The target was a DUF3813 family protein from Bacillaceae.

Target sequence: MSNQLLQEARTAVELAEQMTQHAVTPEEMQAAQIQVEKARNNLLSAFANSTTAQKEQLEEIQQSLNQIDNEYQ

Starting antibody Fv, numbered sequentially along each chain: VH: EVQLVESGGGLVQPGGSLRLSCAASGFNVKYSLMHWVRQAPGKGLEWVAYIKPRGNLKDYADSVKGRFTISADTSKNTAYLQMNSLRAEDTAVYYCARFVYLPTDNQLELKSYWGQGTLVTVSS VL: DIQMTQSPSSLSASVGDRVTITCRASQDVTKFLAWYQQKPGKAPKLLIYSASTLESGVPSRFSGSGSGTDFTLTISSLQPEDFATYYCQQNYQATLTFGQGTKVEIK

A model of the two together, with the target as the first chain:
Amino acid sequence: MSNQLLQEARTAVELAEQMTQHAVTPEEMQAAQIQVEKARNNLLSAFANSTTAQKEQLEEIQQSLNQIDNEYQ
Amino acid sequence: EVQLVESGGGLVQPGGSLRLSCAASGFNVKYSLMHWVRQAPGKGLEWVAYIKPRGNLKDYADSVKGRFTISADTSKNTAYLQMNSLRAEDTAVYYCARFVYLPTDNQLELKSYWGQGTLVTVSS
Amino acid sequence: DIQMTQSPSSLSASVGDRVTITCRASQDVTKFLAWYQQKPGKAPKLLIYSASTLESGVPSRFSGSGSGTDFTLTISSLQPEDFATYYCQQNYQATLTFGQGTKVEIK
């Protein structure tokens, strides 16, 4: 079932957001960036294995990930 | 383009209060690490406070703890420094600065953008 | 807090001279060190960040080197517009600290 991959992607993006929110030092921001890339990979895997019904939720999770990038730009 | 404009400086008596504003454009204060840095006449640069609005994280230099409060209004894209119980030694130009992490091939880099400053004079 | 010590506090130099300013951190700051130029009545201007990366629009006669605790700003051939005060600043911690400054004066 691809529902497990969807939940893994959601969890990974939520962790990335939490780490980014709380990062103020370069080391903390670097750790957050590593988690962002992990979440991006989990999200790619979830999209590749998704049903049409799941794609809407994955697009919302993708938008959350895109907002995290504002801290690096 | 990134712009930071400080305002609210002026002449105030010891023990008085003043609120400085840092109006930002070209970036979103919500996602930024914002600092206040001051410079007394003829002296060097002294860090005062930072805020990261997204996580509501803030800290202060020991010299201002308990007297100054940093805040942000993300709907106005503006950071503030509320200064209470002002002393003569708080006389300075106050700069607002944005620090931003830049991704590179290997590690993040950190660069800064500064406003023009606003003068605060604490005198009888 | 990380203390930043600049040397010298001031120097006199002529146009065309090579100028070297040093900065020492009390703790390892890796590469998270910036250099600023400041002229009277103006905000600090970023010259170099990440110890050695030149900010856009800054002339190539400016260079930075070092990592860890010992850092150097070099001006290879001093120009009339370079007479100013220079500050180093660590941003390894969010609680920023600055060197005391180095005033570069005309001889």
């Amino acid at each position: 079932m691809s529902n497990q991959l969807l939940q893994e992607a959601r969890t990974a993006v939520e962790l990335a957001e939490q780490m980014t929110q709380h990062a103020v030092t370069p080391e903390e921001m670097q750790a957050a960036q590593i988690q962002v890339e992990k979440a991006r990979n989990n999200l790619l895997s979830a999209f590749a294995n998704s049903t049409t019904a799941q794609k809407e939720q994955l697009e919302e999770i993708q938008q959350s990930l895109n907002q995290i990038d504002n801290e690096y730009q | 383009e990134v712009q930071l404009v400080e305002s609210g400086g002026g002449l105030v008596q010891p023990g008085g209060s003043l609120r400085l504003s840092c109006a930002a454009s070209g970036f979103n204060v919500k996602y930024s690490l914002m600092h206040w840095v001051r410079q007394a006449p003829g002296k060097g640069l002294e860090w005062v406070a930072y805020i990261k609005p997204r996580g509501n994280l803030k800290d202060y230099a020991d010299s201002v703890k308990g007297r100054f409060t940093i805040s942000a209004d993300t709907s106005k894209n503006t950071a503030y420094l509320q200064m209470n119980s002002l002393r003569a030694e708080d006389t300075a130009v106050y700069y607002c600065a944005r620090f931003v992490y830049l991704p590179t091939d290997n590690q993040l880099e950190l660069k800064s953008y500064w406003g023009q400053g606003t003068l605060v004079t604490v005198s009888s | 807090d990380i203390q930043m010590t600049q040397s010298p506090s001031s120097l006199s130099a002529s146009v065309g001279d090579r100028v070297t300013i040093t900065c020492r951190a009390s703790q390892d700051v890796t590469k998270f060190l910036a250099w600023y130029q400041q002229k009277p009545g103006k905000a600090p201007k970023l010259l170099i960040y990440s110890a050695s990366t030149l900010e856009s629009g800054v002339p190539s006669r400016f260079s930075g080197s070092g990592s860890g605790t010992d850092f150097t700003l070099t001006i290879s051939s001093l120009q009339p517009e370079d007479f100013a005060t220079y500050y180093c600043q660590q941003n390894y911690q969010a609680t920023l600290t600055f060197g005391q400054g180095t005033k570069v004066e005309i001889k």

Every structure and change in binding described here was predicted by computation, not measured.

## Variant 1: heavy-chain R54I

Heavy-chain R54I replaced a CDR-H2 arginine that formed salt bridges with target Glu17 and Glu71. With this mutation present, the binder's hold was predicted to stay about the same, so the starting design remained the reference, the best design so far. Ile54 rested against target Gln21, and several contacts shifted elsewhere. The new packing may have offset the lost charge pairing.

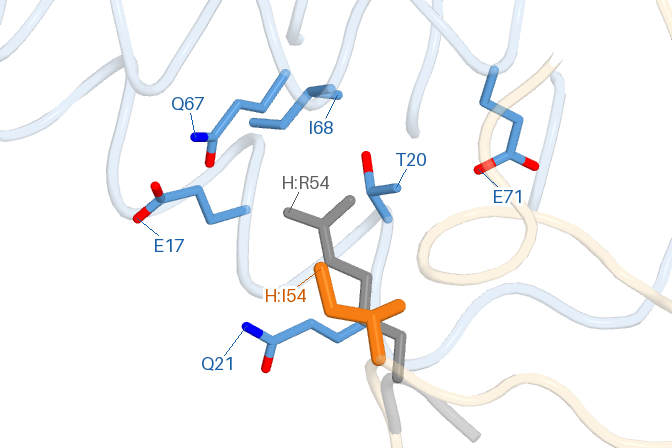
Heavy-chain R54I is shown with the old side chain in gray, the new one in orange, and target Glu17, Thr20, Gln21, Gln67, Ile68 and Glu71 in blue. Only one of the repeated predictions is pictured each time, with dashes for its possible hydrogen bonds; the description keeps to bonds found in a majority of the models.

## Variant 2: heavy-chain K52R, light-chain A94P

Heavy-chain K52R changed a CDR-H2 lysine that hydrogen-bonded to the target backbone at Thr20 and Ala23 and paired with target Glu71. Light-chain A94P changed a CDR-L3 alanine that, like the lysine, touched target Val24. When both were made, predicted recognition deteriorated sharply. The binder could no longer be placed reliably on the target. Arginine's broad tip might have fitted poorly, or proline might have distorted its loop, but the effects could not be separated.

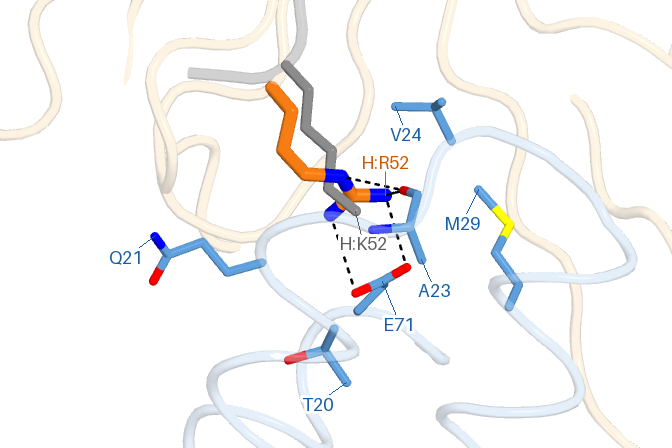
Heavy-chain K52R is shown near target Thr20, Ala23, Val24 and Glu71.

## Variant 3: light-chain A94R

Light-chain A94R put a long, positive side chain where alanine had touched only target Val24. On this prediction, it made binding stronger, and the variant became the reference. Arg94 lay against target Val24 and Thr25, hydrogen-bonded to the His22 backbone and formed a salt bridge with Glu28. Its reach and charge probably engaged polar groups inaccessible to alanine. Contacts also shifted elsewhere: light-chain Asn91 met target Pro26, while heavy-chain Arg54 lost target Glu17.

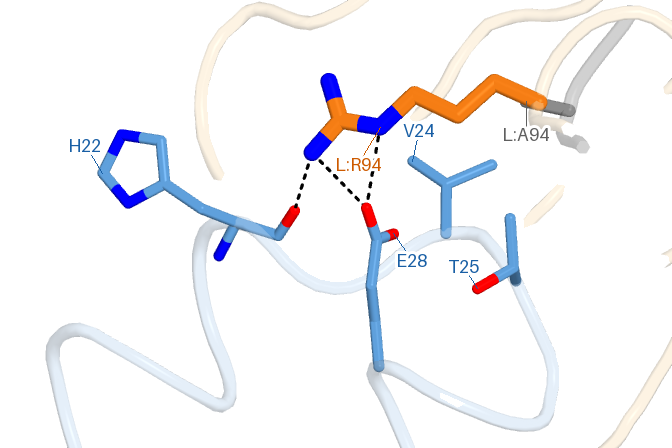
Light-chain A94R is shown with target His22, Val24, Thr25 and Glu28, with the old binder overlaid on the new pose.

## Variant 4: heavy-chain K52M and L108M

Heavy-chain K52M removed the amino group bonded to the backbone of target Thr20 and Ala23, while heavy-chain L108M replaced a CDR-H3 leucine lying against target Met29 and Gln30. Per the model, binding fell far below the reference. No dependable arrangement of the complex emerged. Methionine approximates lysine's shape but cannot donate its hydrogen bonds, a plausible cause, although L108M may have contributed.

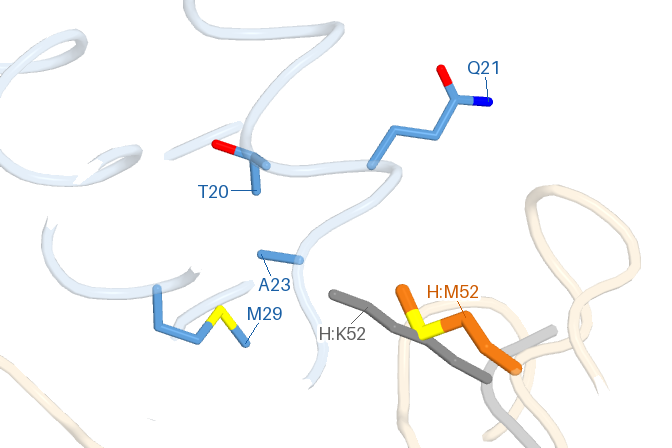
Heavy-chain K52M is overlaid on the earlier design's pose, beside target Thr20, Gln21, Ala23 and Met29.

## Variant 5: heavy-chain Y101F

Heavy-chain Y101F removed the hydroxyl from a CDR-H3 tyrosine that sat against target Pro26 and Met29. Computationally, this variant bound less well than the reference. Phe101 kept the Pro26 contact but lost Met29, suggesting that an aromatic ring alone did not reproduce tyrosine's fit.

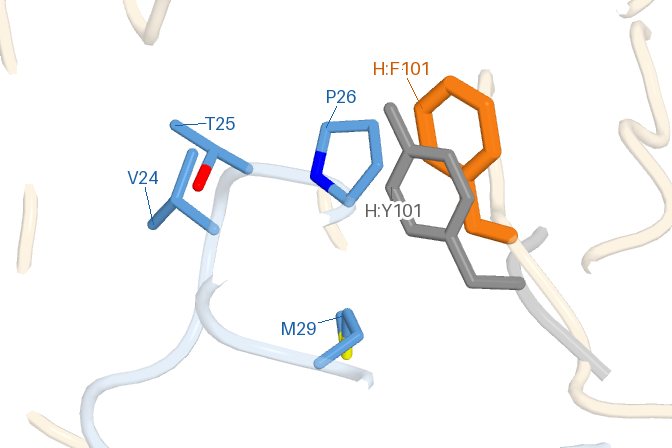
Heavy-chain Y101F is shown with target Val24, Thr25, Pro26 and Met29.

## Variant 6: heavy-chain L57K

Heavy-chain L57K introduced a charge where a CDR-H2 leucine had leaned on target His22. With lysine present, the binder's hold was predicted to loosen greatly. The modelled complex was too uncertain for contacts to be read. Possibly a flexible, charged side chain, which is costly to shield from water, could not replace leucine's compact nonpolar surface.

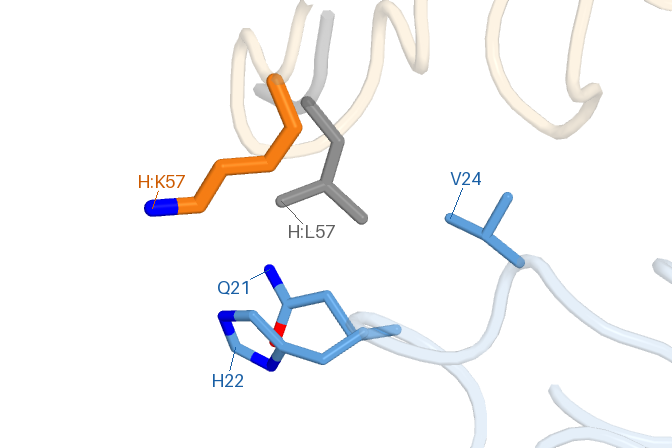
Heavy-chain L57K is overlaid on the earlier design's pose, beside target Gln21, His22 and Val24.

## Variant 7: light-chain Y92I

Light-chain Y92I replaced a CDR-L3 tyrosine that, in the reference, only grazed target Thr25 and Glu27. Predicted recognition continued essentially unaltered, and the mutation was not kept. Ile92 brushed Thr25 alone, so the aromatic ring had apparently contributed little.

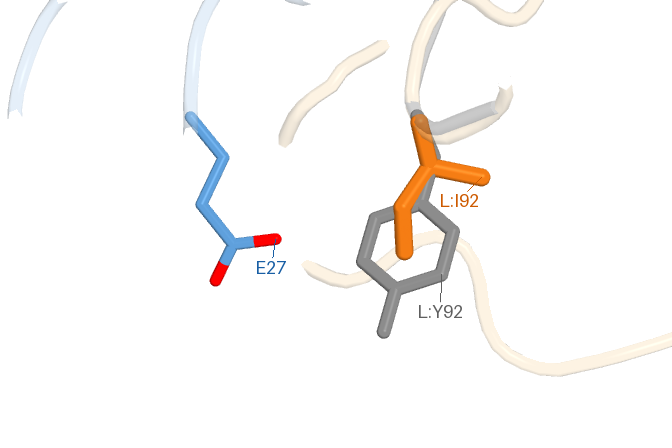
Light-chain Y92I is shown beside target Glu27.

## Variant 8: heavy-chain N106A

Heavy-chain N106A trimmed a CDR-H3 asparagine in marginal contact with target Gln30. On this prediction, it made little difference to binding, and the reference stood. Ala106 had no persistent contact with the target, consistent with a position at the edge of the interface.

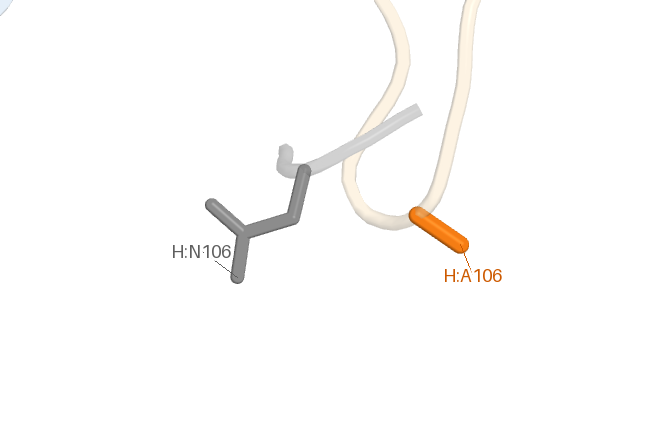
Heavy-chain N106A is shown with no target residue near enough to draw.

## Variant 9: light-chain Y92N

Light-chain Y92N substituted a small amide for the tyrosine skimming target Thr25 and Glu27. Per the model, binding moved neither clearly up nor down, and tyrosine stayed. Asn92 just reached Thr25, while light-chain Arg94 lost its packing there. That polar and nonpolar replacements fared alike suggested a tolerant position.

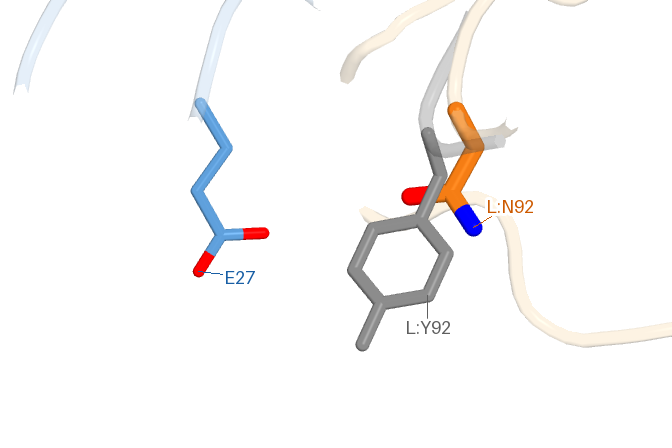
Light-chain Y92N is shown beside target Glu27.

## Variant 10: light-chain R94L

Light-chain R94L replaced the arginine that engaged target His22, Val24, Thr25 and Glu28. Computationally, the variant bound less favorably than the reference. Leu94 retained only Val24. In the heavy chain, Leu33 and Tyr50 lost target Val24 and Leu57 lost target His22, although other contacts appeared. Since alanine and leucine both fell short of arginine, its salt bridge and backbone hydrogen bond probably mattered more than bulk.

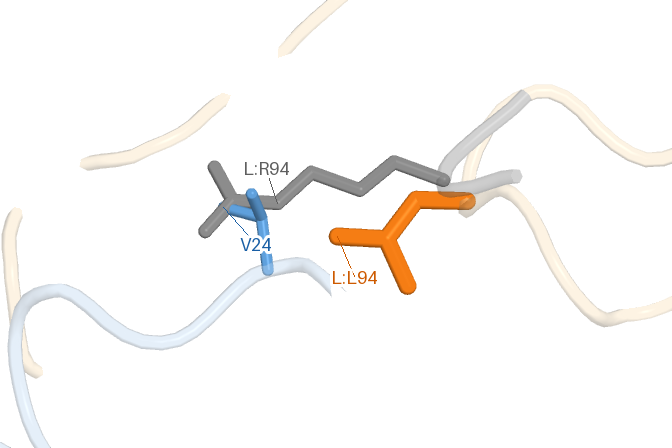
Light-chain R94L is shown beside target Val24, with the old binder overlaid on the new pose.

## Variant 11: heavy-chain Y101R

Heavy-chain Y101R exchanged the ring resting on target Pro26 and Met29 for a flexible, charged side chain. With arginine present, the predicted hold loosened. Arg101 still touched both residues, though heavy-chain Pro103 lost target Tyr72. Reaching Met29 was therefore not enough. Taken with Y101F, this suggested that the largely nonpolar patch suited tyrosine's combination of flat ring and uncharged polar tip.

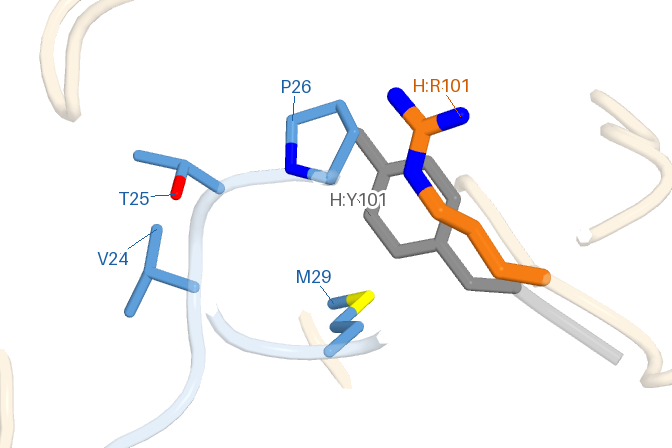
Heavy-chain Y101R is shown with target Val24, Thr25, Pro26 and Met29.

## Variant 12: heavy-chain Y31F

Heavy-chain Y31F altered a CDR-H1 tyrosine that hydrogen-bonded to target Gln67 and lay against Glu71. Recognition was predicted to continue much as before, leaving the reference unchanged. Phe31 preserved the packing without the hydrogen bond. That bond may have been worth little because water can satisfy exposed polar groups about as well.

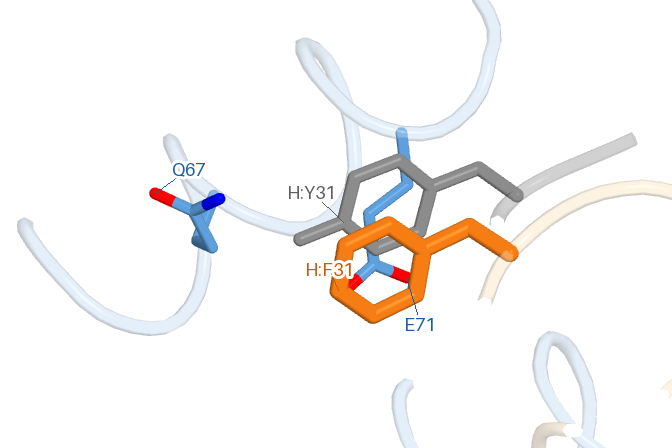
Heavy-chain Y31F is shown with target Gln67 and Glu71.

## Variant 13: light-chain F32W and Y92S

Light-chain F32W enlarged a CDR-L1 ring that contacted target Pro26 and Glu27, while light-chain Y92S shortened the tyrosine grazing target Thr25 and Glu27. On this prediction, the pair made binding stronger, and both entered the reference. Trp32 kept the earlier packing, reached target Gln30 and hydrogen-bonded to Glu27, whereas Ser92 only brushed Thr25. Tryptophan's larger surface and ring NH offered a plausible explanation, but neither mutation was tried alone, so the credit belonged to the pair.

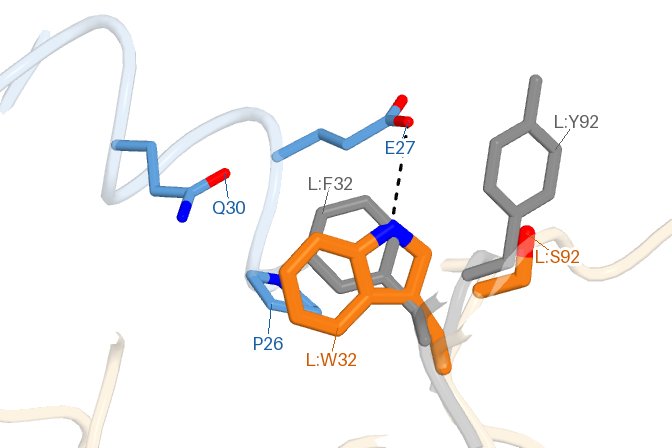
Light-chain F32W and Y92S are shown with target Pro26, Glu27 and Gln30.

## Variant 14: heavy-chain K52T

Heavy-chain K52T shortened the side chain that hydrogen-bonded to the backbone of target Thr20 and Ala23. Per the model, binding dropped steeply relative to the reference. Thr52 made only glancing contact with target Gln21, Ala23 and Val24, and light-chain Trp32 lost target Gln30. Threonine was probably too short to reach the backbone carbonyls. This single mutation also suggested that losing Lys52 could have accounted for variants 2 and 4.

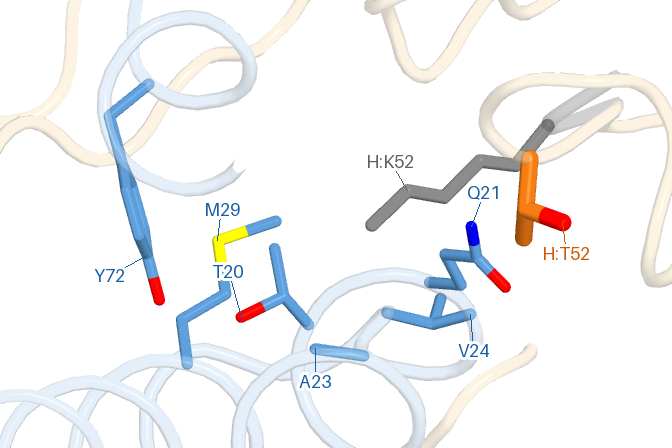
Heavy-chain K52T is shown near target Thr20, Gln21, Ala23 and Val24.

## Variant 15: heavy-chain R54I

Heavy-chain R54I recurred in a reference whose Arg54 touched target Gln21 and formed a salt bridge with Glu71. Computationally, the variant bound more favorably and became the reference. Ile54 kept the Gln21 packing and gave up the salt bridge, so contacts alone did not explain the gain. Unlike in variant 1, arginine had already lost target Glu17, which may have made it cheaper to replace.

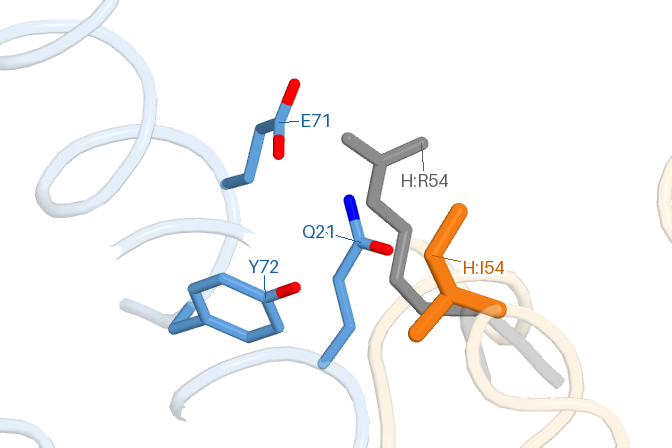
Heavy-chain R54I is shown with target Gln21, Glu71 and Tyr72.

## The resulting design

Variant 15 was the best design overall and was predicted to bind far better than the start. It carried heavy-chain R54I and light-chain F32W, Y92S and A94R.

Final sequence: VH: EVQLVESGGGLVQPGGSLRLSCAASGFNVKYSLMHWVRQAPGKGLEWVAYIKPIGNLKDYADSVKGRFTISADTSKNTAYLQMNSLRAEDTAVYYCARFVYLPTDNQLELKSYWGQGTLVTVSS VL: DIQMTQSPSSLSASVGDRVTITCRASQDVTKWLAWYQQKPGKAPKLLIYSASTLESGVPSRFSGSGSGTDFTLTISSLQPEDFATYYCQQNSQRTLTFGQGTKVEIK

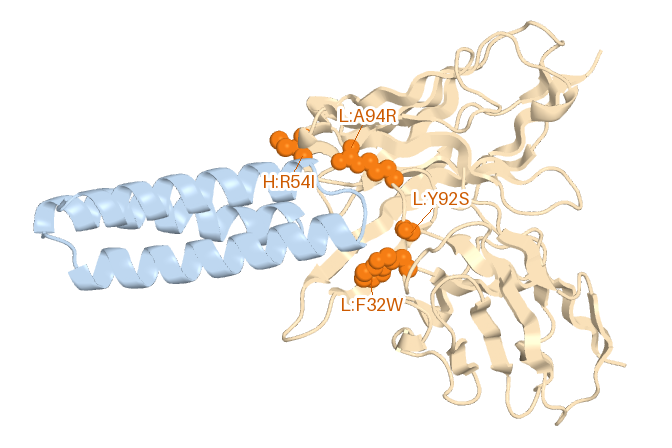
The whole final complex is shown with the target in pale blue, the binder in pale orange and the side chains that differ from the start as orange spheres.

## What the target wanted

The predictions favored a binder that gripped the target's Ala23 to Thr25 loop and the flanking helix ends with long, positive hydrogen-bond donors. Heavy-chain Lys52 reached the target backbone at Thr20 and Ala23, while light-chain Arg94 reached the backbone of target His22 and the charge of Glu28.

Around these anchors, they favored aromatic and nonpolar packing: heavy-chain Tyr101 on target Pro26 and Met29, heavy-chain Leu57 on target His22 and, once the light-chain mutations were present, heavy-chain Ile54 on target Gln21. Light-chain Trp32, introduced with Ser92, covered target Pro26, Glu27 and Gln30. Heavy-chain Leu33, Tyr50, Pro103 and Leu108 and light-chain Asn91 added packing but were never tested individually.

Heavy-chain positions 31 and 106 and light-chain position 92 tolerated the substitutions tried. The predictions argued against replacing heavy-chain Lys52 or Tyr101, putting lysine at heavy-chain position 57, or leaving light-chain position 94 with only a nonpolar side chain.